# Reading a Reductase Surface, One Substitution at a Time

Start with W68. It is a tryptophan in a loop of the target, a broad, flat, mostly greasy side chain that a binder can lie against. Around it sit two quite different neighborhoods. On one side is a loop stretch with Y28, T29, P32 and F33, along with two acids, E30 and E31. On the other is a patch rich in positive charge: K88, R91, R93 and R119. What should a binder place over each?

The target is peptide-methionine (R)-S-oxide reductase from an arthropod, an enzyme that repairs oxidized methionine in proteins. Structures and binding outcomes alike are computed here; nothing has been measured at the bench.

Target sequence: MATSFVVDRENLKQRLTNLQYNVTQNGYTEEPFTGEYNNCNDGGIYSCIVCEQQLFTSETKYESGCGWPAFFDSLDMNKLCFKPDYKKAPRIRTEITCAKCDAHLGHLFENGPKPTGKRYCINSASLKFERFPQQHS

The binder is a small helical protein of 67 residues. Its helix 1 does most of the touching: L10, Q13, I14, D16, Y17 and R24 all meet the target, while helix 2 adds R44, which forms a salt bridge with the target's E31.

Starting binder sequence: NEELQQRLDLALQIMDYVLEERRRLRRARRARGARGRPSAAERRIARLYRRVRREISRLIAQLQRQQ

Folding the sequences together gives this model.
Amino acid sequence: MATSFVVDRENLKQRLTNLQYNVTQNGYTEEPFTGEYNNCNDGGIYSCIVCEQQLFTSETKYESGCGWPAFFDSLDMNKLCFKPDYKKAPRIRTEITCAKCDAHLGHLFENGPKPTGKRYCINSASLKFERFPQQHS
Amino acid sequence: NEELQQRLDLALQIMDYVLEERRRLRRARRARGARGRPSAAERRIARLYRRVRREISRLIAQLQRQQ
């Protein structure tokens, strides 16, 4: 019997904060300008908080003014799923989910900077950040 | 003009959050059977709604003057 295709929600409730759980599992959006990584400028890698798949690098993060962490590119588009979001019909947005665990991450907009023109607008609550090692020689 | 359009798009994105949060708070209030005054959270979201709505109206007017 196949038993491994469903995320263990009881485990997630125990290890995630209420905000992290609601954002990733129920599609909530965190309050703008409050997220842990909204103003983060440190070098490192942003991973999915649910499954730890690496999603974005700090090198593509930029200051968009939108109130949420914004990236102009992803590490690997195959690690993201893009789905139409009809919640604001007749306006259709593009939802971004983690390709491995389907956690809600945020939305994709076409008003980003060069070189991609894309704005990956991501909830801090969906991410875990690991800083690059610093070296002094 | 591109700068004004981008500012409008960002304000609309914030309004999306405000409307969803307002709906969530109203649903939660109904679920607990509450009567009377709105909660502090409901009052806060109502203030944010009015502020963002004014900003959107201002930006639309500015964009229309530039046509």

Each round makes one substitution in the current lead. Try to answer each question before reading on.

## Round 1: Y17F

The binder's Y17, on helix 1, packs against the target's T29, E30, E31, P32 and W68. Phenylalanine keeps the aromatic ring but drops the hydroxyl. Does the ring alone suffice?

Prediction: the substitution is expected to hurt, and the starting design remains the current lead. F17 touches the same five target residues, so the contacts alone don't explain the loss. The missing polar hydroxyl, in a spot bordered by two acids, is a possible reason.

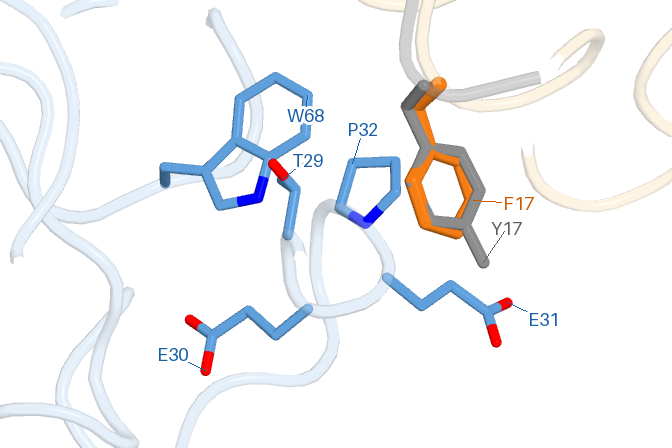
Close-up of Y17F in round 1, with the old side chain gray, the new one orange and target residues T29, E30, E31, P32 and W68 blue. The close-ups each come from a single predicted structure, whose polar contacts are dashed; a bond that most other predictions lack is treated as absent in the text.

## Round 2: E20D

One turn further along helix 1, the binder's E20 comes only marginally near the target's K87 and K88. Aspartate carries the same negative charge on a shorter side chain. Does shortening the acid matter?

Prediction: E20D outperforms the starting design in silico and becomes the current lead. D20 now forms a salt bridge with K88, and elsewhere the binder's Q6 gains a hydrogen bond to the backbone of N111. Pairing opposite charges probably helps, though the new Q6 contact may contribute too.

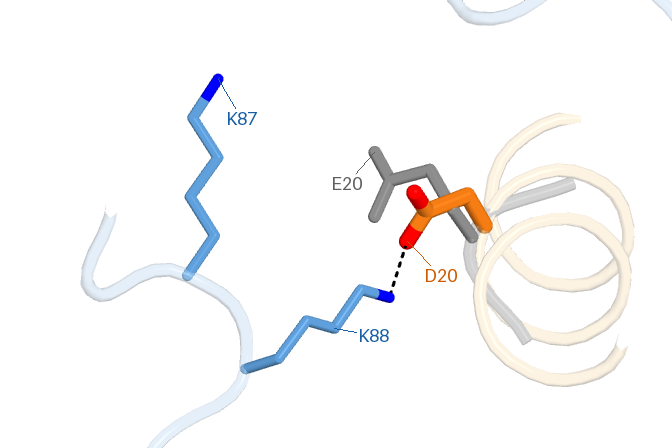
Close-up of E20D beside the target's K87 and K88.

## Round 3: I14F

The binder's I14 sits mid-helix and packs on the target's F33 and W68. Phenylalanine is also greasy, but larger and aromatic. Would a ring do better among aromatic neighbors?

Prediction: binding is much weaker, and the current lead stays as it was. F14 still packs on F33 and W68 and even adds C66. More contact does not mean a better fit; the likely trouble is the extra bulk where the smaller isoleucine already fits.

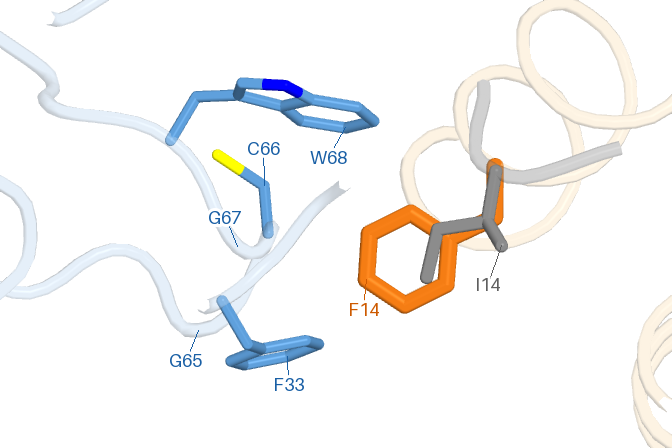
Close-up of I14F with the target's F33, G65, C66, G67 and W68.

## Round 4: V52T

V52 lies on helix 2 and has no steady contact with the target. Threonine is close to it in size but carries a hydroxyl. Can a substitution out here be felt at the interface?

Prediction: V52T performs on a par with the current lead in silico, so it is not carried forward. T52 makes no steady target contact either. With nothing gained or lost at the interface, a flat result is unsurprising.

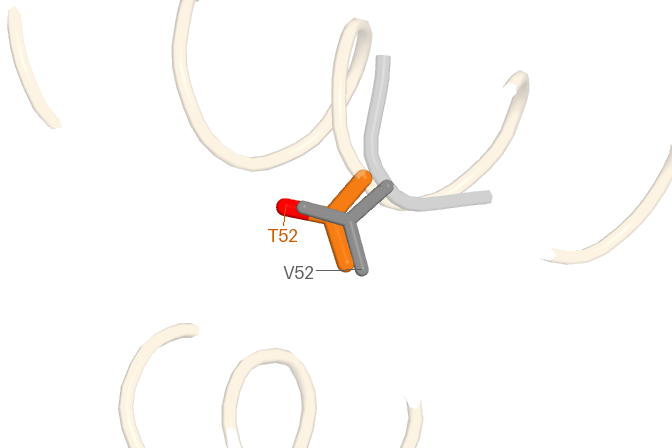
Close-up of V52T, where no target residue is close enough to be drawn.

## Round 5: Q13D

The binder's Q13 packs on the target's W68 and F109 and hydrogen-bonds to R119. Aspartate is shorter and negatively charged, and this side of the site is rich in arginine. Is a charge worth more than a neutral amide here?

Prediction: the substitution is expected to hurt badly, and the current lead keeps Q13. D13 does form salt bridges with R91 and R119, and L10 newly packs on R119, yet D13 no longer packs on W68. The likely reason is that the short, charged side chain gives up too much of the aromatic surface.

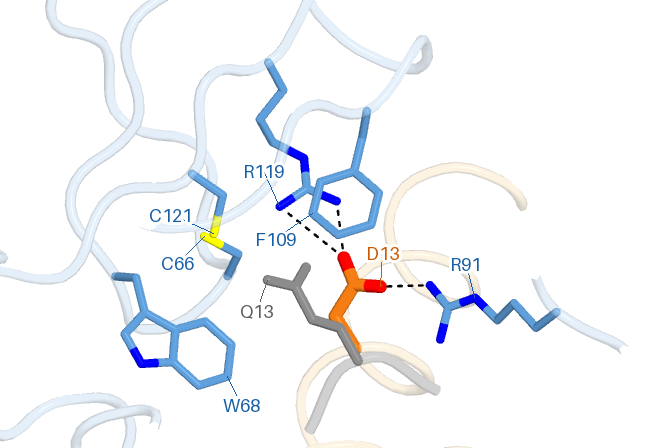
Close-up of Q13D with the target's C66, W68, R91, F109, R119 and C121.

## Round 6: R24P

Toward the far end of helix 1, the binder's R24 packs on the target's Y28. Proline is compact and rigid, and it fits poorly inside a helix. What becomes of the contact with Y28?

Prediction: R24P underperforms the current lead in silico and is dropped. P24 has no steady contact with the target, although L48 on the binder's helix 2 picks up packing on P32. Losing the long side chain over Y28 probably costs more than L48 returns, and strain in the helix may add to it.

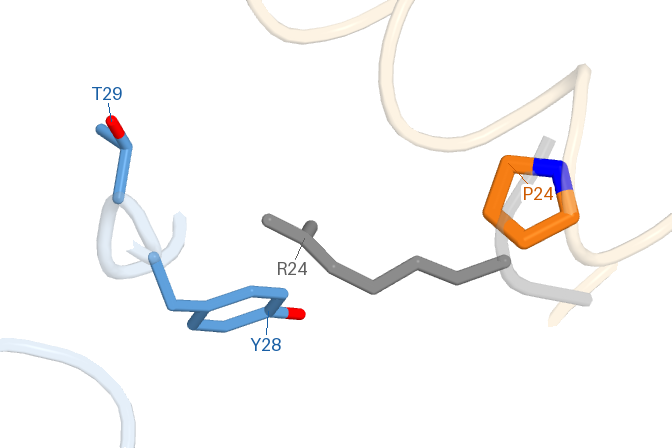
Close-up of R24P near the target's Y28 and T29.

## Round 7: Q13F

Back to Q13, which lies over the target's W68 and F109 and hydrogen-bonds to R119. Phenylalanine offers a ring to two aromatic neighbors but has no polar group for the arginine. Which matters more?

Prediction: binding is far weaker, and Q13 stays in the current lead. The model does not settle on a reliable placement for this variant, so its contacts can't be read. One plausible reason is that phenylalanine cannot replace the hydrogen bond to R119.

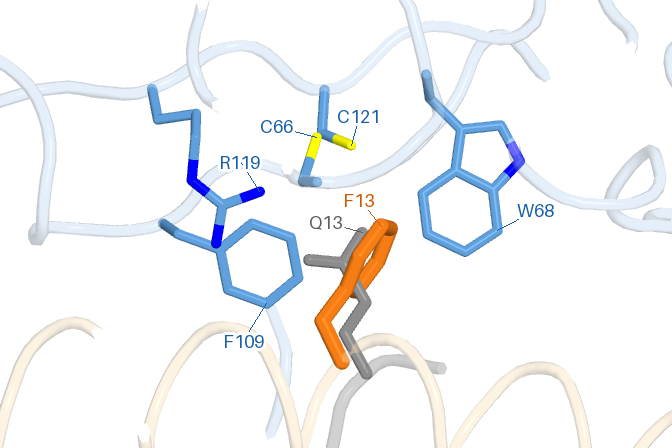
Close-up of Q13F with the target's C66, W68, F109, R119 and C121.

## Round 8: R24L

R24 again packs on the target's Y28. Leucine is greasy and, unlike proline, comfortable in a helix, but it is shorter than arginine and uncharged. Can it cover the same tyrosine?

Prediction: the substitution is expected to hurt, and the current lead is unchanged. L24 makes only slight contact with Y28. The shorter side chain probably fails to cover the ring as arginine does.

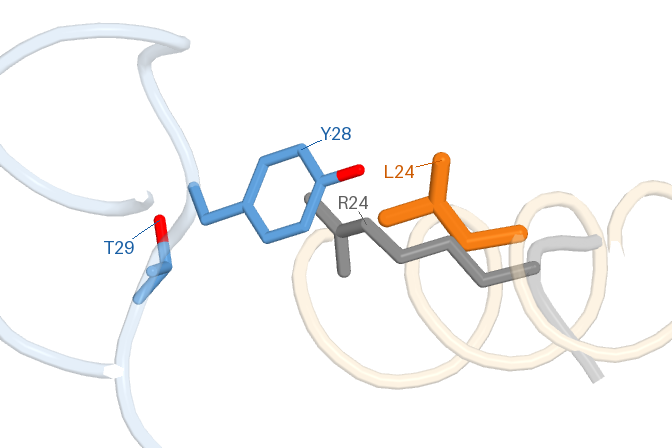
Close-up of R24L near the target's Y28 and T29.

## Round 9: Y17E

Y17 packs on the target's T29, E30, E31, P32 and W68. Glutamate replaces the ring with a flexible, negatively charged chain. How does that suit a neighborhood that already holds two acids?

Prediction: Y17E falls far behind the current lead in silico and is not kept. No dependable arrangement of the complex emerges, so the new contacts are unknown. The likely reasons are the lost aromatic surface and the repulsion expected between E17 and the target's E30 and E31.

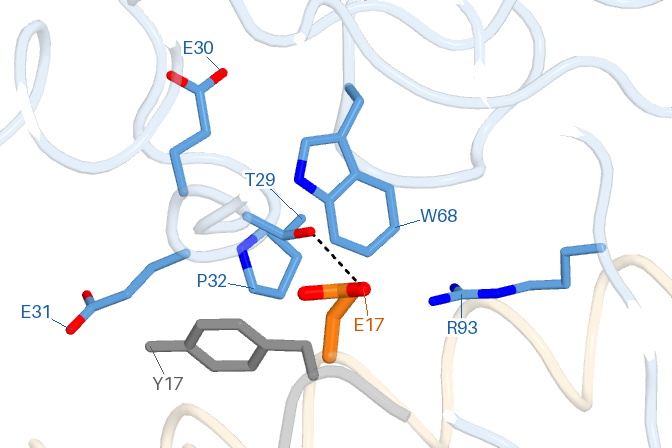
Close-up of Y17E with the target's T29, E30, E31, P32, W68 and R93.

## Round 10: L10Q

Near the start of helix 1, the binder's L10 packs on the target's G65 and C66 in the current lead. Glutamine is polar and can hydrogen-bond. Does this loop prefer grease or an amide?

Prediction: there is little to choose between them, and L10 stays. Q10 still packs on G65 and C66, and its side chain adds a hydrogen bond to the backbone of S64. A likely reading is that the new bond roughly offsets the greasy surface given up.

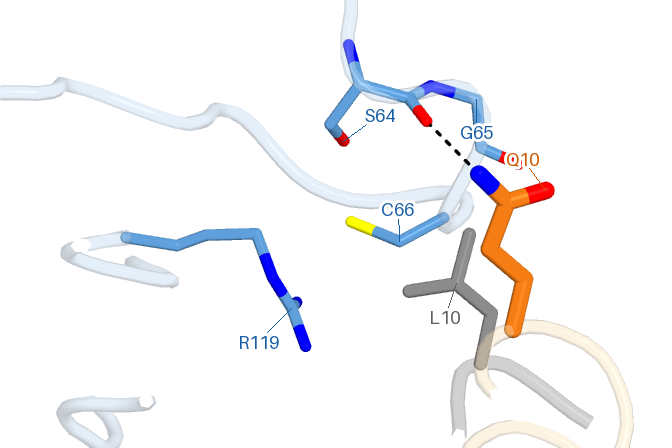
Close-up of L10Q with the target's S64, G65, C66 and R119.

## Round 11: R35S

R35 sits in the loop joining the binder's helices, with no steady contact with the target. Serine is small and neutral. Does removing a positive charge this far away register?

Prediction: binding is about level with the current lead, which keeps R35. S35 has no steady target contact either, so the interface offers no reason for a shift in either direction.

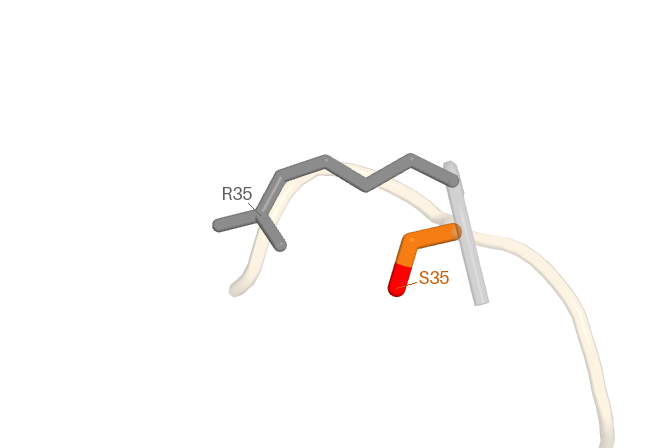
Close-up of R35S, where no target residue is close enough to be drawn.

## Round 12: D16E

The binder's D16 is busy: it packs on the target's K88, forms salt bridges with R91 and R93, and has a backbone hydrogen bond to K88. Glutamate keeps the charge and is slightly longer. Are the two acids interchangeable here?

Prediction: the substitution is expected to hurt severely, and D16 remains in the current lead. The modelled complex is too uncertain for E16's contacts to be trusted. Since the charge is unchanged, the likely culprit is size: the longer acid seems not to fit where the shorter one does.

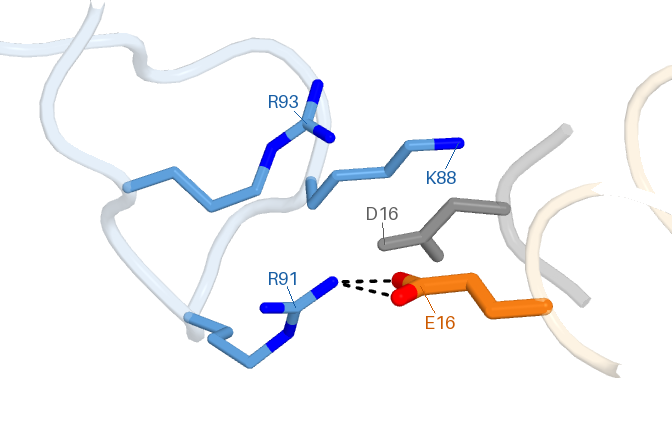
Close-up of D16E with the target's K88, R91 and R93.

## Round 13: L10N

L10 still packs on the target's G65 and C66. Asparagine carries the same amide as glutamine on a shorter side chain. Does the length of the amide change the answer from round 10?

Prediction: L10N outperforms the current lead in silico and takes its place, joining D20. The side chain of N10 hydrogen-bonds to the backbones of both S64 and G65 while still packing on C66. Elsewhere I14 gains packing on P32, and Q6 loses its bond to N111. The shorter amide probably suits this loop because it bonds to two backbone positions, where glutamine managed one.

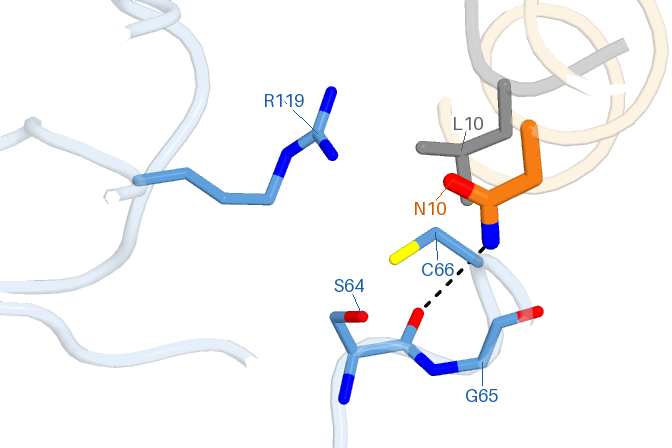
Close-up of L10N with the target's S64, G65, C66 and R119.

## Round 14: D9S

Next to N10, the binder's D9 just grazes the target's N111. Serine is smaller and neutral but can still hydrogen-bond. Is there something to be gained at this edge?

Prediction: D9S is expected to change little, so the current lead keeps D9. S9 does form hydrogen bonds to N111 and R119, which might have suggested an improvement. Perhaps giving up a negative charge near the positive R119 cancels the benefit.

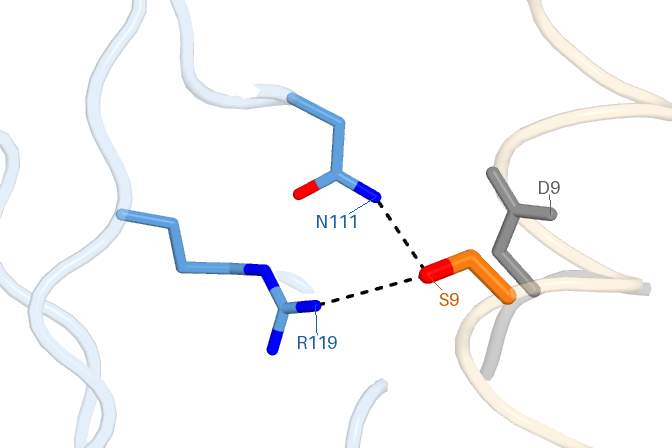
Close-up of D9S with the target's N111 and R119.

## Round 15: R24H

R24 packs on the target's Y28, and proline and leucine have both been tried in its place. Histidine is shorter than arginine but has a flat, polar ring. Can it do the job?

Prediction: R24H keeps pace with the current lead in silico without passing it, so R24 stays. H24 packs on Y28, as arginine does. Keeping that contact is the likely reason histidine holds up where proline and leucine did not.

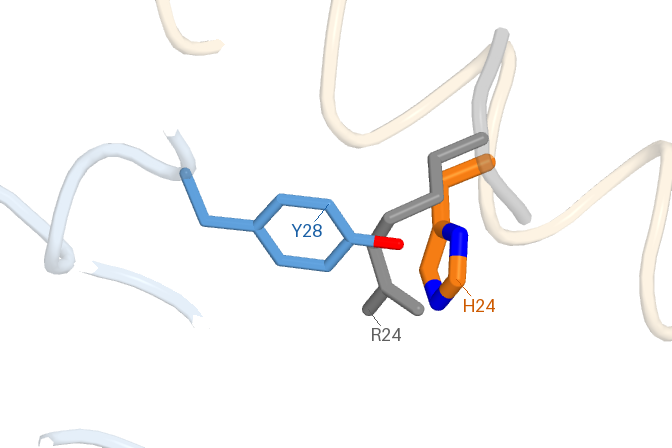
Close-up of R24H against the target's Y28.

## Round 16: Y17F

The substitution from round 1 returns, now in a lead that carries D20 and N10. Y17 still packs on the target's T29, E30, E31, P32 and W68. Does losing the hydroxyl matter as it did before?

Prediction: this time binding is roughly unchanged, and Y17 is retained. F17 keeps all five contacts, and D16 gains a salt bridge with R93. That extra charge pairing may make up for the hydroxyl, so the hydroxyl's worth appears to depend on its surroundings.

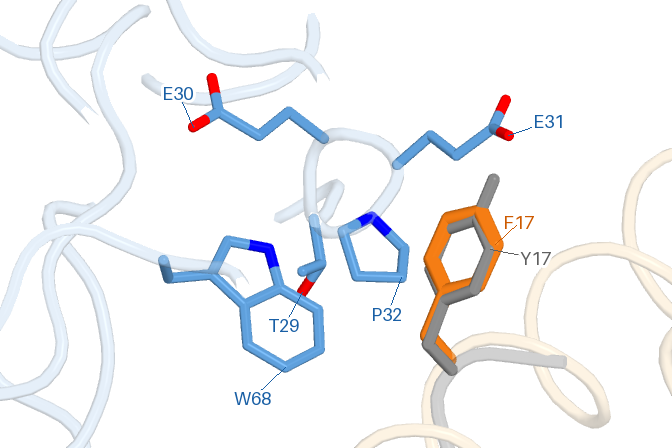
Close-up of Y17F in round 16 with the target's T29, E30, E31, P32 and W68.

## Round 17: Y17H

At the same position, histidine is still aromatic, but its ring is smaller and more polar. Y17 covers five target residues, W68 among them. Is any flat ring good enough?

Prediction: Y17H underperforms by a wide margin in silico, and the current lead stands. H17 packs on T29, E31, P32 and W68 but no longer on E30. The smaller, more polar ring is probably a poorer match for this surface than a full six-membered one.

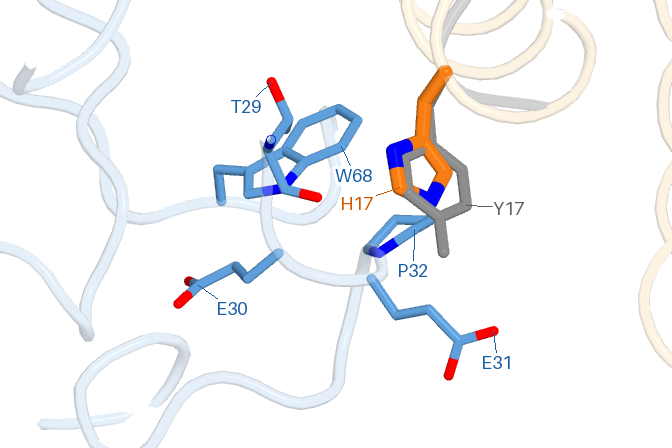
Close-up of Y17H with the target's T29, E30, E31, P32 and W68.

## Round 18: N10A

The binder's N10 hydrogen-bonds to the backbones of the target's S64 and G65 and packs on C66. Alanine strips away the amide and leaves a small stub. How much does that amide carry?

Prediction: binding is weaker, and N10 stays in the current lead. A10 still packs on C66, but both hydrogen bonds are gone. Their loss is the likely reason, in keeping with round 13.

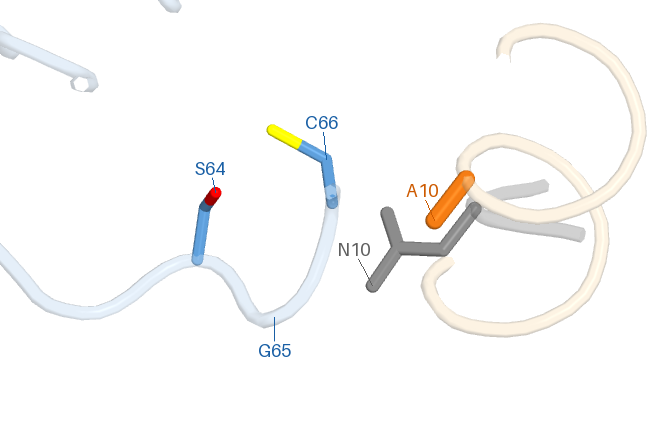
Close-up of N10A with the target's S64, G65 and C66.

## Round 19: I14P

The binder's I14 now packs on the target's P32, F33 and W68. Proline is greasy too, but stiff, and this is the middle of helix 1. Can the packing survive?

Prediction: the substitution is expected to hurt, and I14 is kept. P14 itself holds P32, F33 and W68 and adds C66. The changes lie around it: N10 loses its bond to G65, though it gains contacts with N111 and R119; Q6 regains its bond to N111; D16 loses its backbone bond to K88; and R24 leaves Y28. Proline probably disturbs the helix that holds these residues in place.

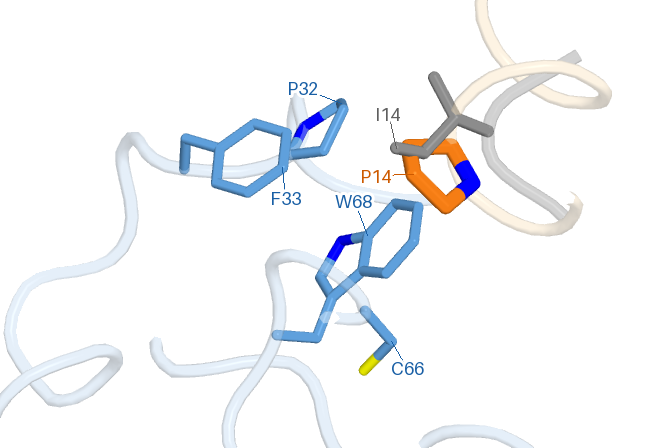
Close-up of I14P with the target's P32, F33, C66 and W68.

## The Final Design

The overall best is the starting binder with two substitutions, E20D and L10N. Its predicted binding is far stronger than that of the start, and its modelled interface is confident.

Final binder sequence: NEELQQRLDNALQIMDYVLDERRRLRRARRARGARGRPSAAERRIARLYRRVRREISRLIAQLQRQQ

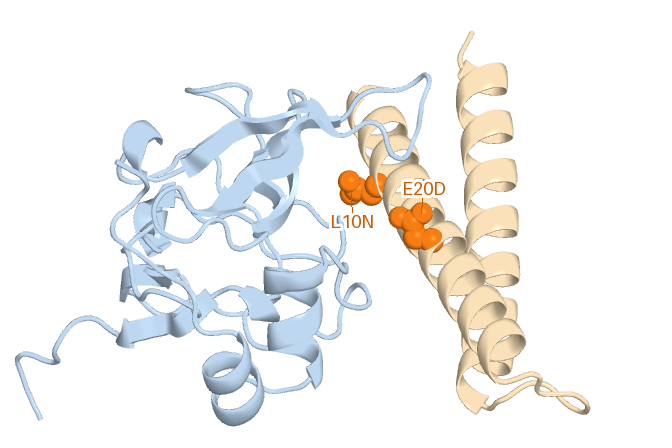
The whole final complex, target pale blue and binder pale orange, with the side chains that differ from the start as orange spheres.

## What This Target Wants from a Binder

The predictions favor a helix laid across W68, with a different kind of side chain for each neighborhood.

Over W68 and the loop from T29 to P32, position 17 wants a large aromatic ring. Tyrosine is the safest choice; phenylalanine costs something in one background and almost nothing in another. Histidine and glutamate are both expected to hurt badly. Beside it, position 14 wants isoleucine: a bulkier ring or a rigid proline is predicted to bind worse, even when the packing looks intact.

Position 13 wants glutamine, which can lie against W68 and F109 and still bond to R119. Neither a short acid nor a plain ring replaces it.

Against the positive patch, short acids do well. Aspartate is favored at 16 and 20, and glutamate falls short at both, so length matters as well as charge. The binder's R23, which sits near K88 with a like charge, is an untested weak spot.

At position 10, facing the backbone of S64 and G65, asparagine is favored over leucine, glutamine and alanine. At position 24, what seems to count is keeping contact with Y28, which arginine and histidine do and leucine and proline do not. The salt bridge from R44 to E31 was never tested.

Avoid proline within helix 1, extra bulk at 14 and negative charge at 17. Don't expect much from positions that never touch the target, at least judging by the two tried. And don't simply count contacts: several substitutions here gain some and are still predicted to bind no better, or worse.